The starting design is a nanobody against a bacterial HicB family protein. The model cannot place it on the target with confidence, so there is no interface to describe at the outset.

Target: MKEYKGYTATIEVADDVLHGEIIGIRDVVTFEADSIPELQRAFEDSVDDYLEFCASEGVKPGKSFSGQFIIRTTPDLHRRVHSAAATAGESVNAWVAQILERETVK

Starting nanobody: QVQLAESGGGLVQPGGSLRLSCSASGGFFVARVMGWYRQAPGKQRELVASIEAGIERKTNYADSVKGRFTISRDNVEKRVYLEMNNLKPEDTAVYYCNAEIMGKDYWGQGTQVTVSS

In silico complex, binder last:
């Protein structure tokens, strides 16, 4: 699914219908469609409905992903990552992020 | 703001059929459960049928309507329907659309269903 306004969703097929649910938030937001093109449209509509509802209720909408998380690792791995980033002329954050992007594109 | 609007109520003879429709002007895709309640004069409002959002679309029916009423959900039209068949005088009530969103219940204004010979 193509990201929309910072939200993503999971898709599951049941009874020849494509079902979707927005992920990474506590609130329940769902949608469905009979085809992939309709599914993307239904997804975007559900996001807009969610944001409009939150605004009308004065509630801050949940965010699927902030782009930040904490990794807890061994001191030895931490040292090796730090050294590799320095050798590449990059911050630890930038070096790790490009590796994660490479490994998750597939 | 969430606004629910019912339609399809009316007067029908015993054994007849009606189809109620509920539209939502907002919050349709964030409603965990939508459904129909009814209230007859002098009685408490009672659940008639409900349908959950999500892949399973789990439905629940009051025992008094099982086999006669069918609830369904149309995400394209943003509507919930109640097909009422083999109607009986005891089904006479005001029928209310309900949506549960983030732990709060929202209600329509109600539509009258009268089953009378």
């Amino acid at each position: 699914m193509k990201e929309y306004k910072g939200y993503t969703a999971t898709i599951e097929v049941a009874d020849d219908v494509l079902h979707g649910e927005i992920i990474g938030i506590r609130d329940v937001v769902t949608f469905e469609a009979d085809s992939i093109p309709e599914l993307q449209r239904a997804f975007e509509d559900s996001v807009d409905d969610y944001l409009e509802f939150c605004a009308s209720e004065g509630v801050k909408p949940g965010k699927s992903f902030s782009g930040q998380f904490i990794i807890r690792t061994t001191p030895d791995l931490h040292r090796r990552v730090h050294s590799a980033a320095a050798t590449a002329g990059e911050s630890v954050n930038a070096w790790v992020a490009q590796i994660l992007e490479r490994e998750t594109v597939k | 703001q969430v606004q629910l609007a019912e339609s399809g109520g009316g007067l029908v003879q015993p054994g007849g059929s009606l189809r109620l429709s509920c539209s939502a002007s907002g919050g349709f895709f964030v409603a965990r459960v939508m459904g129909w309640y009814r209230q007859a004069p002098g009685k408490q409002r009672e659940l008639v049928a409900s349908i959950e959002a999500g892949i399973e679309r789990k439905t629940n029916y009051a025992d008094s309507v099982k086999g006669r009423f069918t609830i369904s959900r149309d995400n394209v039209e943003k509507r919930v329907y109640l097909e009422m068949n083999n109607l009986k005088p005891e089904d006479t009530a005001v029928y209310y659309c309900n949506a549960e969103i983030m732990g709060k219940d929202y209600w329509g204004q109600g539509t009258q269903v009268t089953v009378s010979s």

Numbering runs sequentially along each chain and follows no antibody scheme. All structures and changes in binding here are computed, and none has been checked by experiment. Each candidate is built on and compared with the incumbent, the best design so far.

## Candidate 1: G54P, I101S, Y106N

G54P in CDR2, with I101S and Y106N in CDR3, comes out behind in the prediction. Proline restricts the backbone, while the other substitutions trade large, largely hydrophobic side chains for small polar ones. Neither design has a reliable pose, and the loss cannot be assigned to any one change.

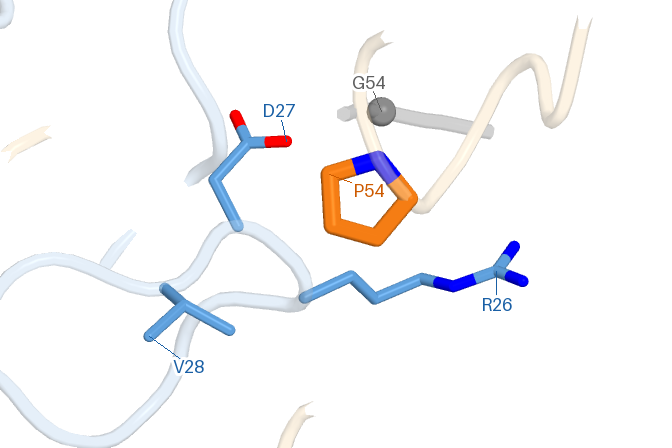
G54P (old side chain gray, new orange) is shown with target Arg26, Asp27 and Val28 (blue), the old binder laid onto the new pose. Here and below, any dashes link polar atoms that lie close in one sampled model; the text goes by what most predictions agree on, which may be fewer bonds.

## Candidate 2: R57K

R57K in CDR2 leaves predicted binding about the same. Lysine keeps the positive charge, and the nanobody's placement remains uncertain.

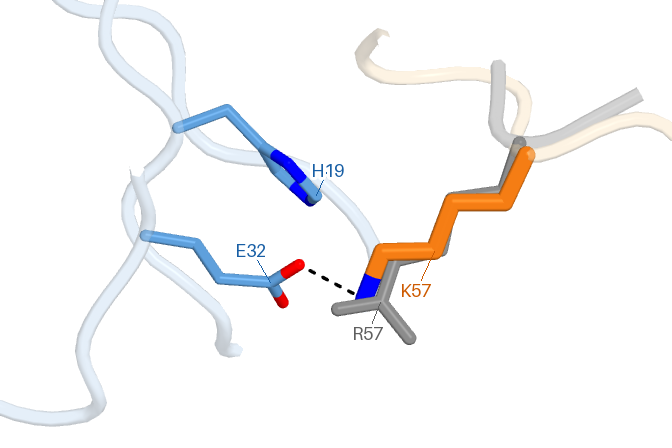
R57K is shown with target His19 and Glu32.

## Candidate 3: V30A

V30A in CDR1 is expected to have little effect on affinity. The side chain shrinks to a methyl group, with no dependable pose before or after.

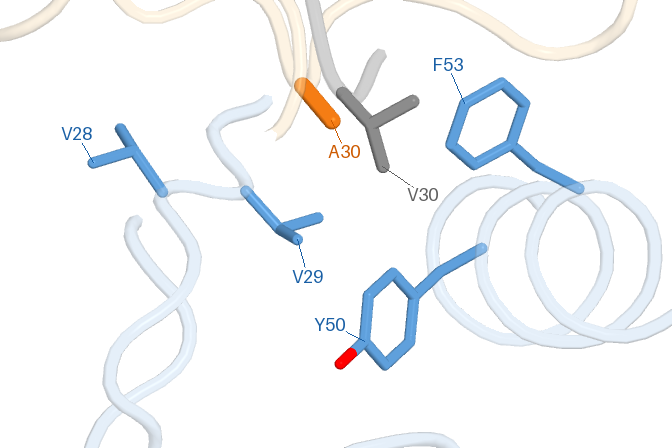
V30A is shown with target Val28, Val29, Tyr50 and Phe53.

## Candidate 4: I55Y

With I55Y in CDR2, the design is about as likely to bind, by the model. The larger aromatic side chain does not settle it on the target.

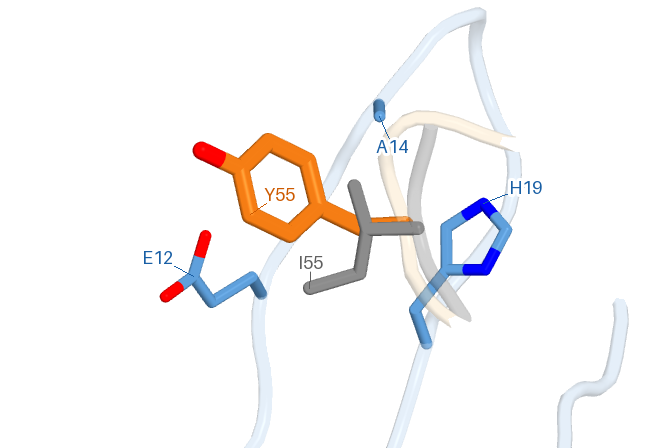
I55Y is shown with target Glu12, Ala14 and His19.

## Candidate 5: I55V

I55V comes out level in the prediction. Valine keeps the branching with one carbon fewer, and the pose stays unresolved.

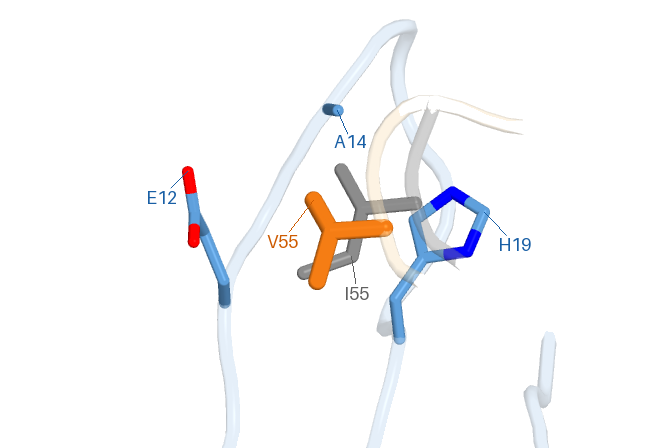
I55V is shown with target Glu12, Ala14 and His19.

## Candidate 6: I55H

I55H makes no appreciable difference to predicted affinity. Histidine offers a polar ring that can hydrogen bond, but no partner can be reliably identified.

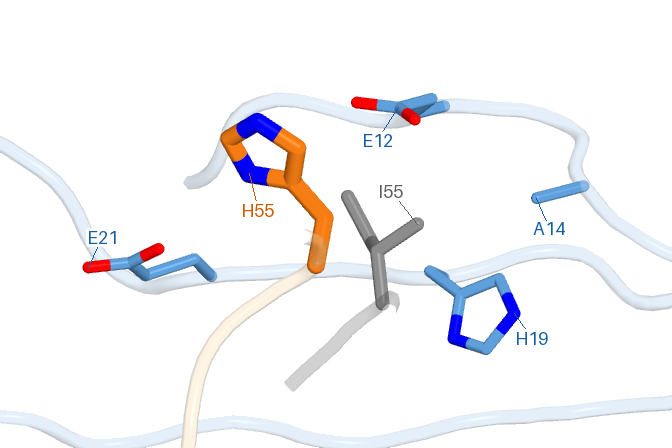
I55H is shown with target Glu12, Ala14, His19 and Glu21.

## Candidate 7: I55S

I55S is predicted neither to strengthen nor to weaken binding. Giving up hydrophobic bulk carries no evident cost while the placement is still undefined.

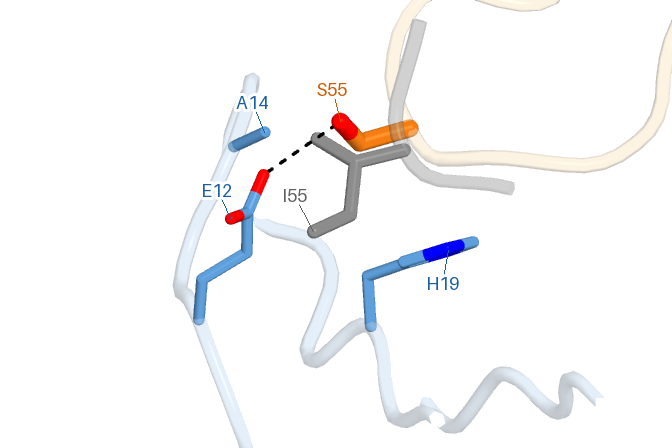
I55S is shown with target Glu12, Ala14 and His19.

## Candidate 8: F28E

F28E in CDR1 is expected to reduce affinity. It replaces an aromatic ring with a negative charge, which may suit this acid-rich target poorly, though there are no trustworthy contacts to support that reading.

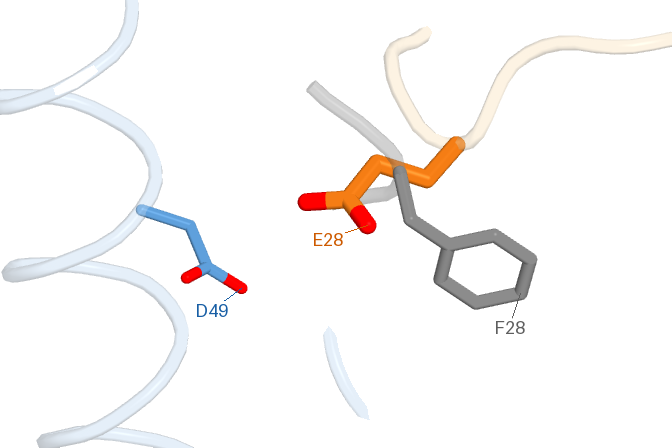
F28E is shown with target Asp49.

## Candidate 9: I55L

I55L ties with the incumbent in the prediction, again without a settled pose. Size, shape and polarity at binder position 55 have so far made little difference.

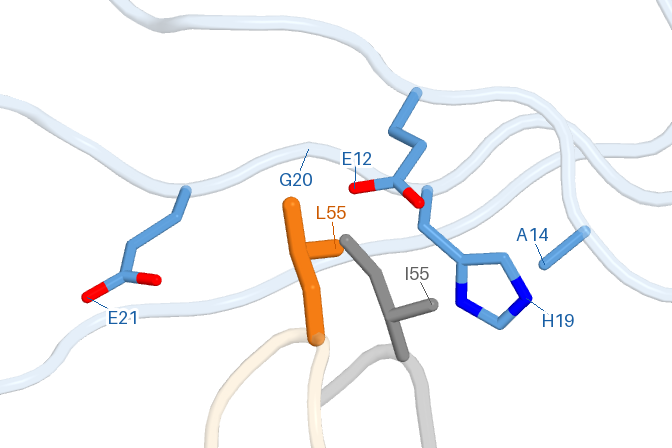
I55L is shown with target Glu12, Ala14, His19, Gly20 and Glu21.

## Candidate 10: V30D

V30D makes the design less likely to bind, by the model. Alanine is tolerated at this CDR1 position, so the added charge is a likelier cause than the lost bulk. The pose is too uncertain to say more, and the starting design remains the incumbent.

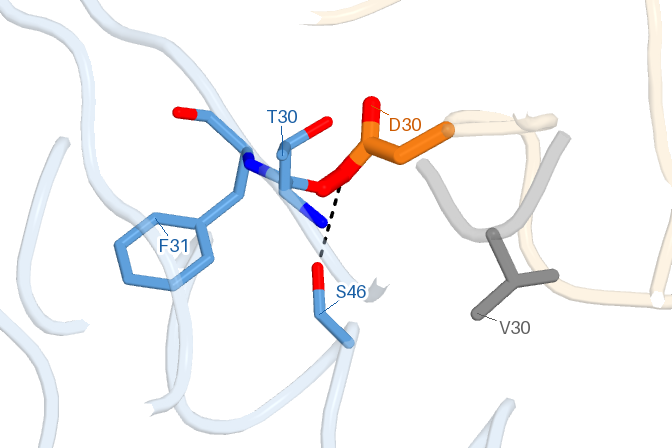
V30D is shown with target Thr30, Phe31 and Ser46, the old binder laid onto the new pose.

## Candidate 11: G26K

G26K in CDR1 is predicted to strengthen binding greatly, and the candidate becomes the incumbent. A defined pose now appears, with binder Lys26 lying against Phe53 and Ser56 on a target helix.

Glycine has no side chain to offer, whereas lysine brings a long aliphatic stem that can cover an aromatic ring. Its charge may also suit a helix bearing Asp49, Glu52 and Glu57, although it forms no salt bridge in this structure.

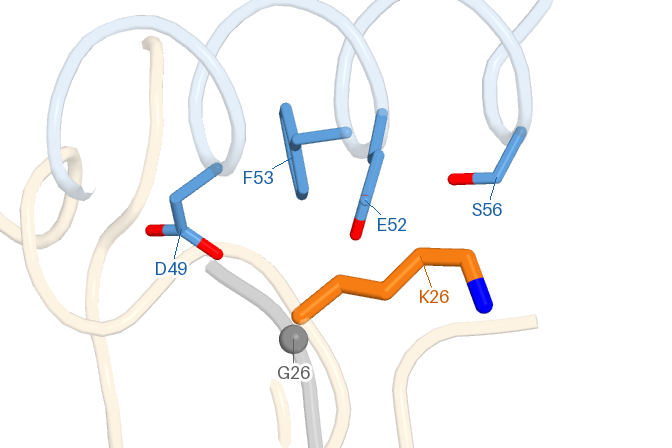
G26K is shown with target Asp49, Glu52, Phe53 and Ser56.

## Candidate 12: F29H

F29H, also in CDR1, comes out far ahead in the prediction and is carried forward. Binder Phe29 packs against target Asp45, Ser46 and Asp49, while its backbone hydrogen bonds to Asp49 and to the backbone of Thr30 in a target strand. His29 keeps those bonds, exchanges the Asp45 contact for Phe31, and adds a side-chain hydrogen bond to the Thr30 backbone. A ring that can both pack and hydrogen bond plausibly fits this polar spot between strand and helix better.

The rest of the interface adjusts too. Binder Lys26 leaves target Ser56 and forms a salt bridge with Glu52. Binder Arg32 and Met102 gain contacts with target Val28 and Cys54 respectively, while binder Val30 loses target Val29.

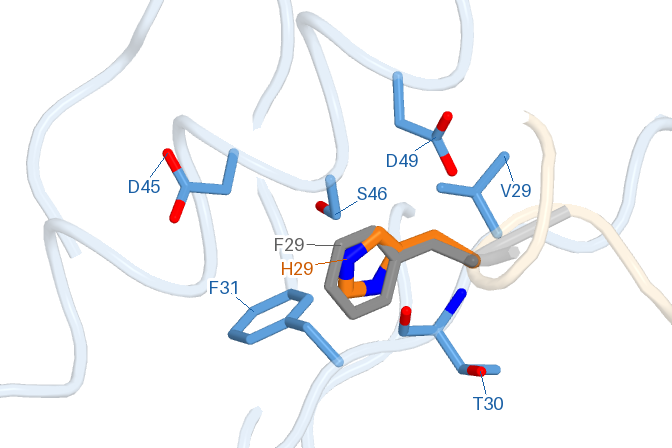
F29H is shown with target Val29, Thr30, Phe31, Asp45, Ser46 and Asp49.

## Candidate 13: I55A

I55A leaves expected affinity essentially unchanged and is not kept. Binder Ile55 rests on target Glu12, Ala14 and His19, with a backbone hydrogen bond to His19. Alanine loses only the Ala14 contact, which suggests that the larger side chain adds little on these strands.

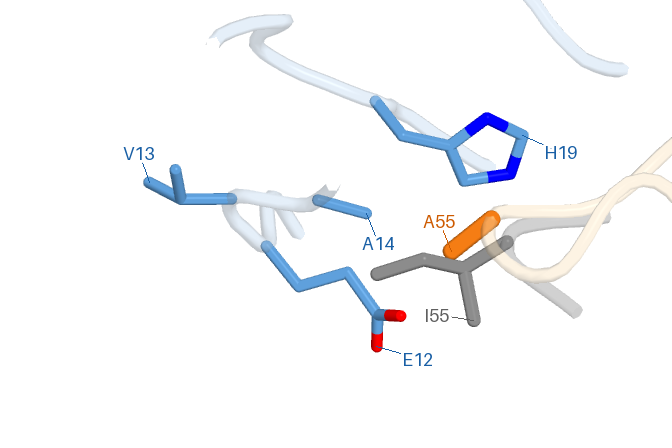
I55A is shown with target Glu12, Val13, Ala14 and His19.

## Candidate 14: G27D

G27D in CDR1 is predicted to weaken binding sharply. Binder Gly27 hydrogen bonds through its backbone to target Asp49, whereas the new aspartate only grazes Phe53. The backbone bonds from binder Phe28 and His29 to Asp49 also disappear, and binder Lys26 slips off Phe53.

New contacts do not compensate: Lys26 and the His29 side chain reach Asp49, and binder Val30 meets Phe53. The loop seems to cradle the Asp49 carboxylate with its backbone, an arrangement that a nearby negative charge or the loss of glycine's flexibility could spoil.

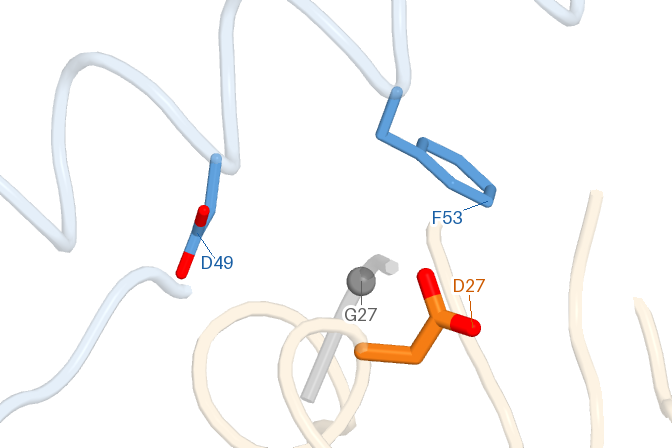
G27D is shown with target Asp49 and Phe53.

## Candidate 15: V30I, R57L, Y106I

Together, V30I in CDR1, R57L in CDR2 and Y106I in CDR3 fall far behind in the prediction. Binder Ile30 extends valine's packing on target Tyr50 to Val29 and Phe53. Leu57, however, loses arginine's salt bridge with target Glu32, and Ile106 loses tyrosine's packing on Phe53 and Glu57 and its hydrogen bond to Glu57. Neither keeps a stable contact.

Binder Gly27 and Phe28 also give up their backbone bonds to target Asp49, and Lys26 leaves Phe53. The damage spans all the CDR loops, so no single substitution can be blamed.

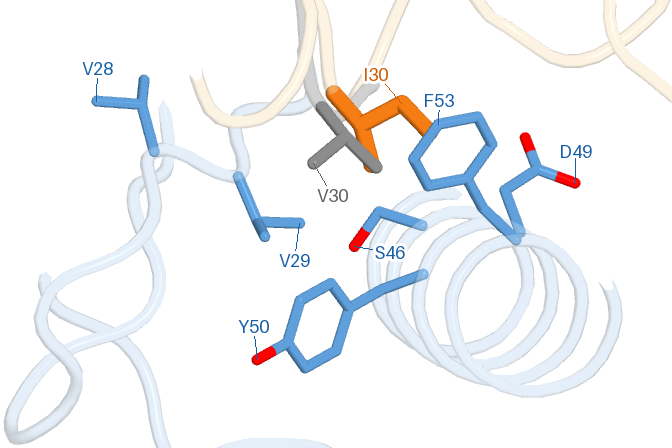
V30I is shown with target Val28, Val29, Ser46, Asp49, Tyr50 and Phe53.

## Candidate 16: K26Y

K26Y is about as likely to bind as the incumbent, by the model, so lysine stays. Tyrosine keeps the packing on target Glu52 and Phe53 and loses the Glu52 salt bridge, but it reaches Ser56 and Glu57 and hydrogen bonds to the latter. Binder Val2 gains a backbone bond to Glu57, binder Lys104 loses its salt bridge there, and Met102 moves from target Cys54 to Tyr50.

These exchanges appear to cancel. Positive charge is thus probably not essential at binder position 26, where both residues cover the helix and offer a polar tip.

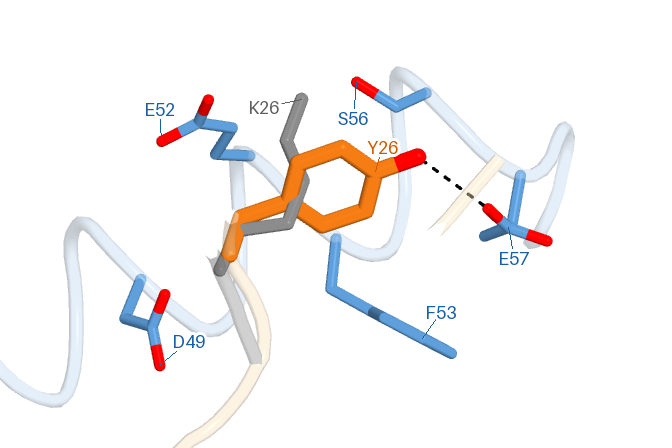
K26Y is shown with target Asp49, Glu52, Phe53, Ser56 and Glu57.

## Candidate 17: A53N

A53N in CDR2 is expected to reduce affinity. Binder Ala53 only brushes target Thr30, while asparagine packs against it and forms a hydrogen bond. Binder Val30 gains target Val29, and binder Arg32 loses Val28. These contacts do not readily explain the decline, though burying a polar amide may cost more than its bond returns.

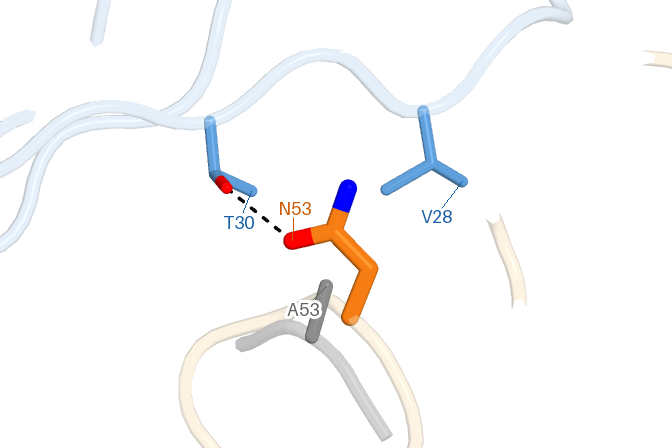
A53N is shown with target Val28 and Thr30.

## Candidate 18: I55A, R57K, I101M

I55A and R57K in CDR2, combined with I101M in CDR3, are predicted to enhance affinity, and the candidate replaces the incumbent. Binder Ala55 keeps the contacts with target Glu12 and His19 but not Ala14. Lys57 preserves the Glu32 salt bridge, and Met101 packs on Phe53 as isoleucine does.

Binder His29 now packs on target Thr30, and its side-chain hydrogen bond moves from the Thr30 backbone to Asp49. Binder Val30 gains Phe53 as Lys26 leaves it. Flexible methionine may help this repacking, but it is never tested alone. I55A is neutral by itself and R57K is neutral in the starting design, so the gain can be credited only to the combination.

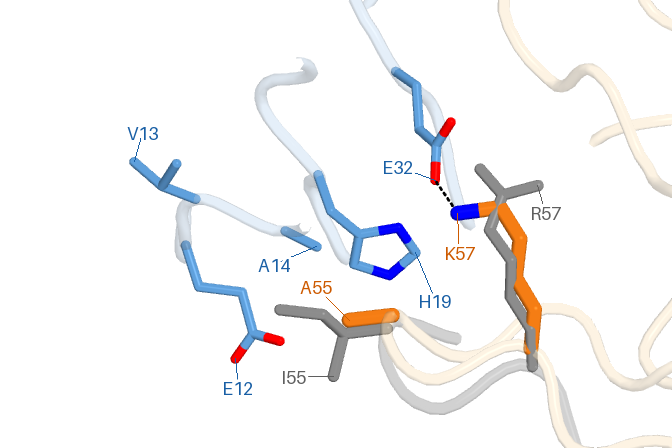
I55A and R57K are shown with target Glu12, Val13, Ala14, His19 and Glu32.

## The best design and what the target favors

Candidate 18 is the best design overall, carrying G26K, F29H, I55A, R57K and I101M. It comes out far ahead of the start in the prediction, and its interface is modelled with confidence.

Final nanobody: QVQLAESGGGLVQPGGSLRLSCSASKGFHVARVMGWYRQAPGKQRELVASIEAGAEKKTNYADSVKGRFTISRDNVEKRVYLEMNNLKPEDTAVYYCNAEMMGKDYWGQGTQVTVSS

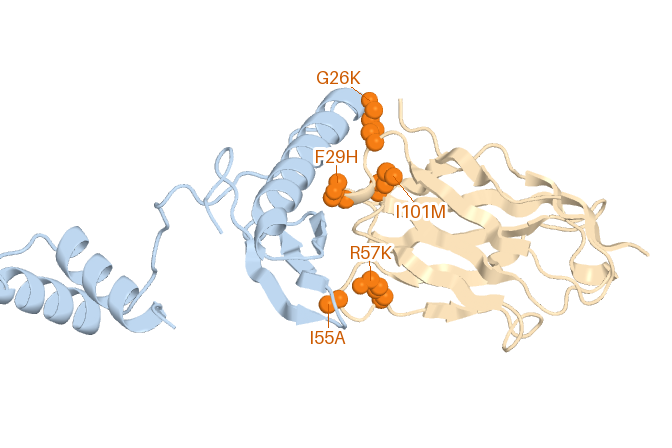
The final complex is shown with the target in pale blue, the binder in pale orange and the side chains that differ from the start as orange spheres.

The predictions favor a binder that anchors CDR1 on the target helix around Asp49 and Phe53. The clearest gains come at binder position 26, which suits a long side chain with a polar tip such as lysine or tyrosine, and position 29, where histidine links the helix to the strand at Thr30. Glycine at binder position 27 appears to help the backbone of residues 27 to 29 hold Asp49.

Around that anchor, the modelled interface covers target Phe53 with binder Val2, Val30, Met101, Met102 and Tyr106. Binder Lys104 and Tyr106 engage target Glu57, while arginine or lysine at position 57 pairs with target Glu32, which framework Asn75 and Val76 also touch. These roles rest mainly on the structures and are less well tested. Binder position 55 tolerates every side chain tried, and position 53 does better with alanine than asparagine.

The predictions argue against acidic residues at binder positions 27, 28 and 30, and against combinations that remove Tyr106 or the positive charge at position 57. They also give little reason to accept an extra hydrophobic contact if the CDR1 backbone loses its hold on target Asp49.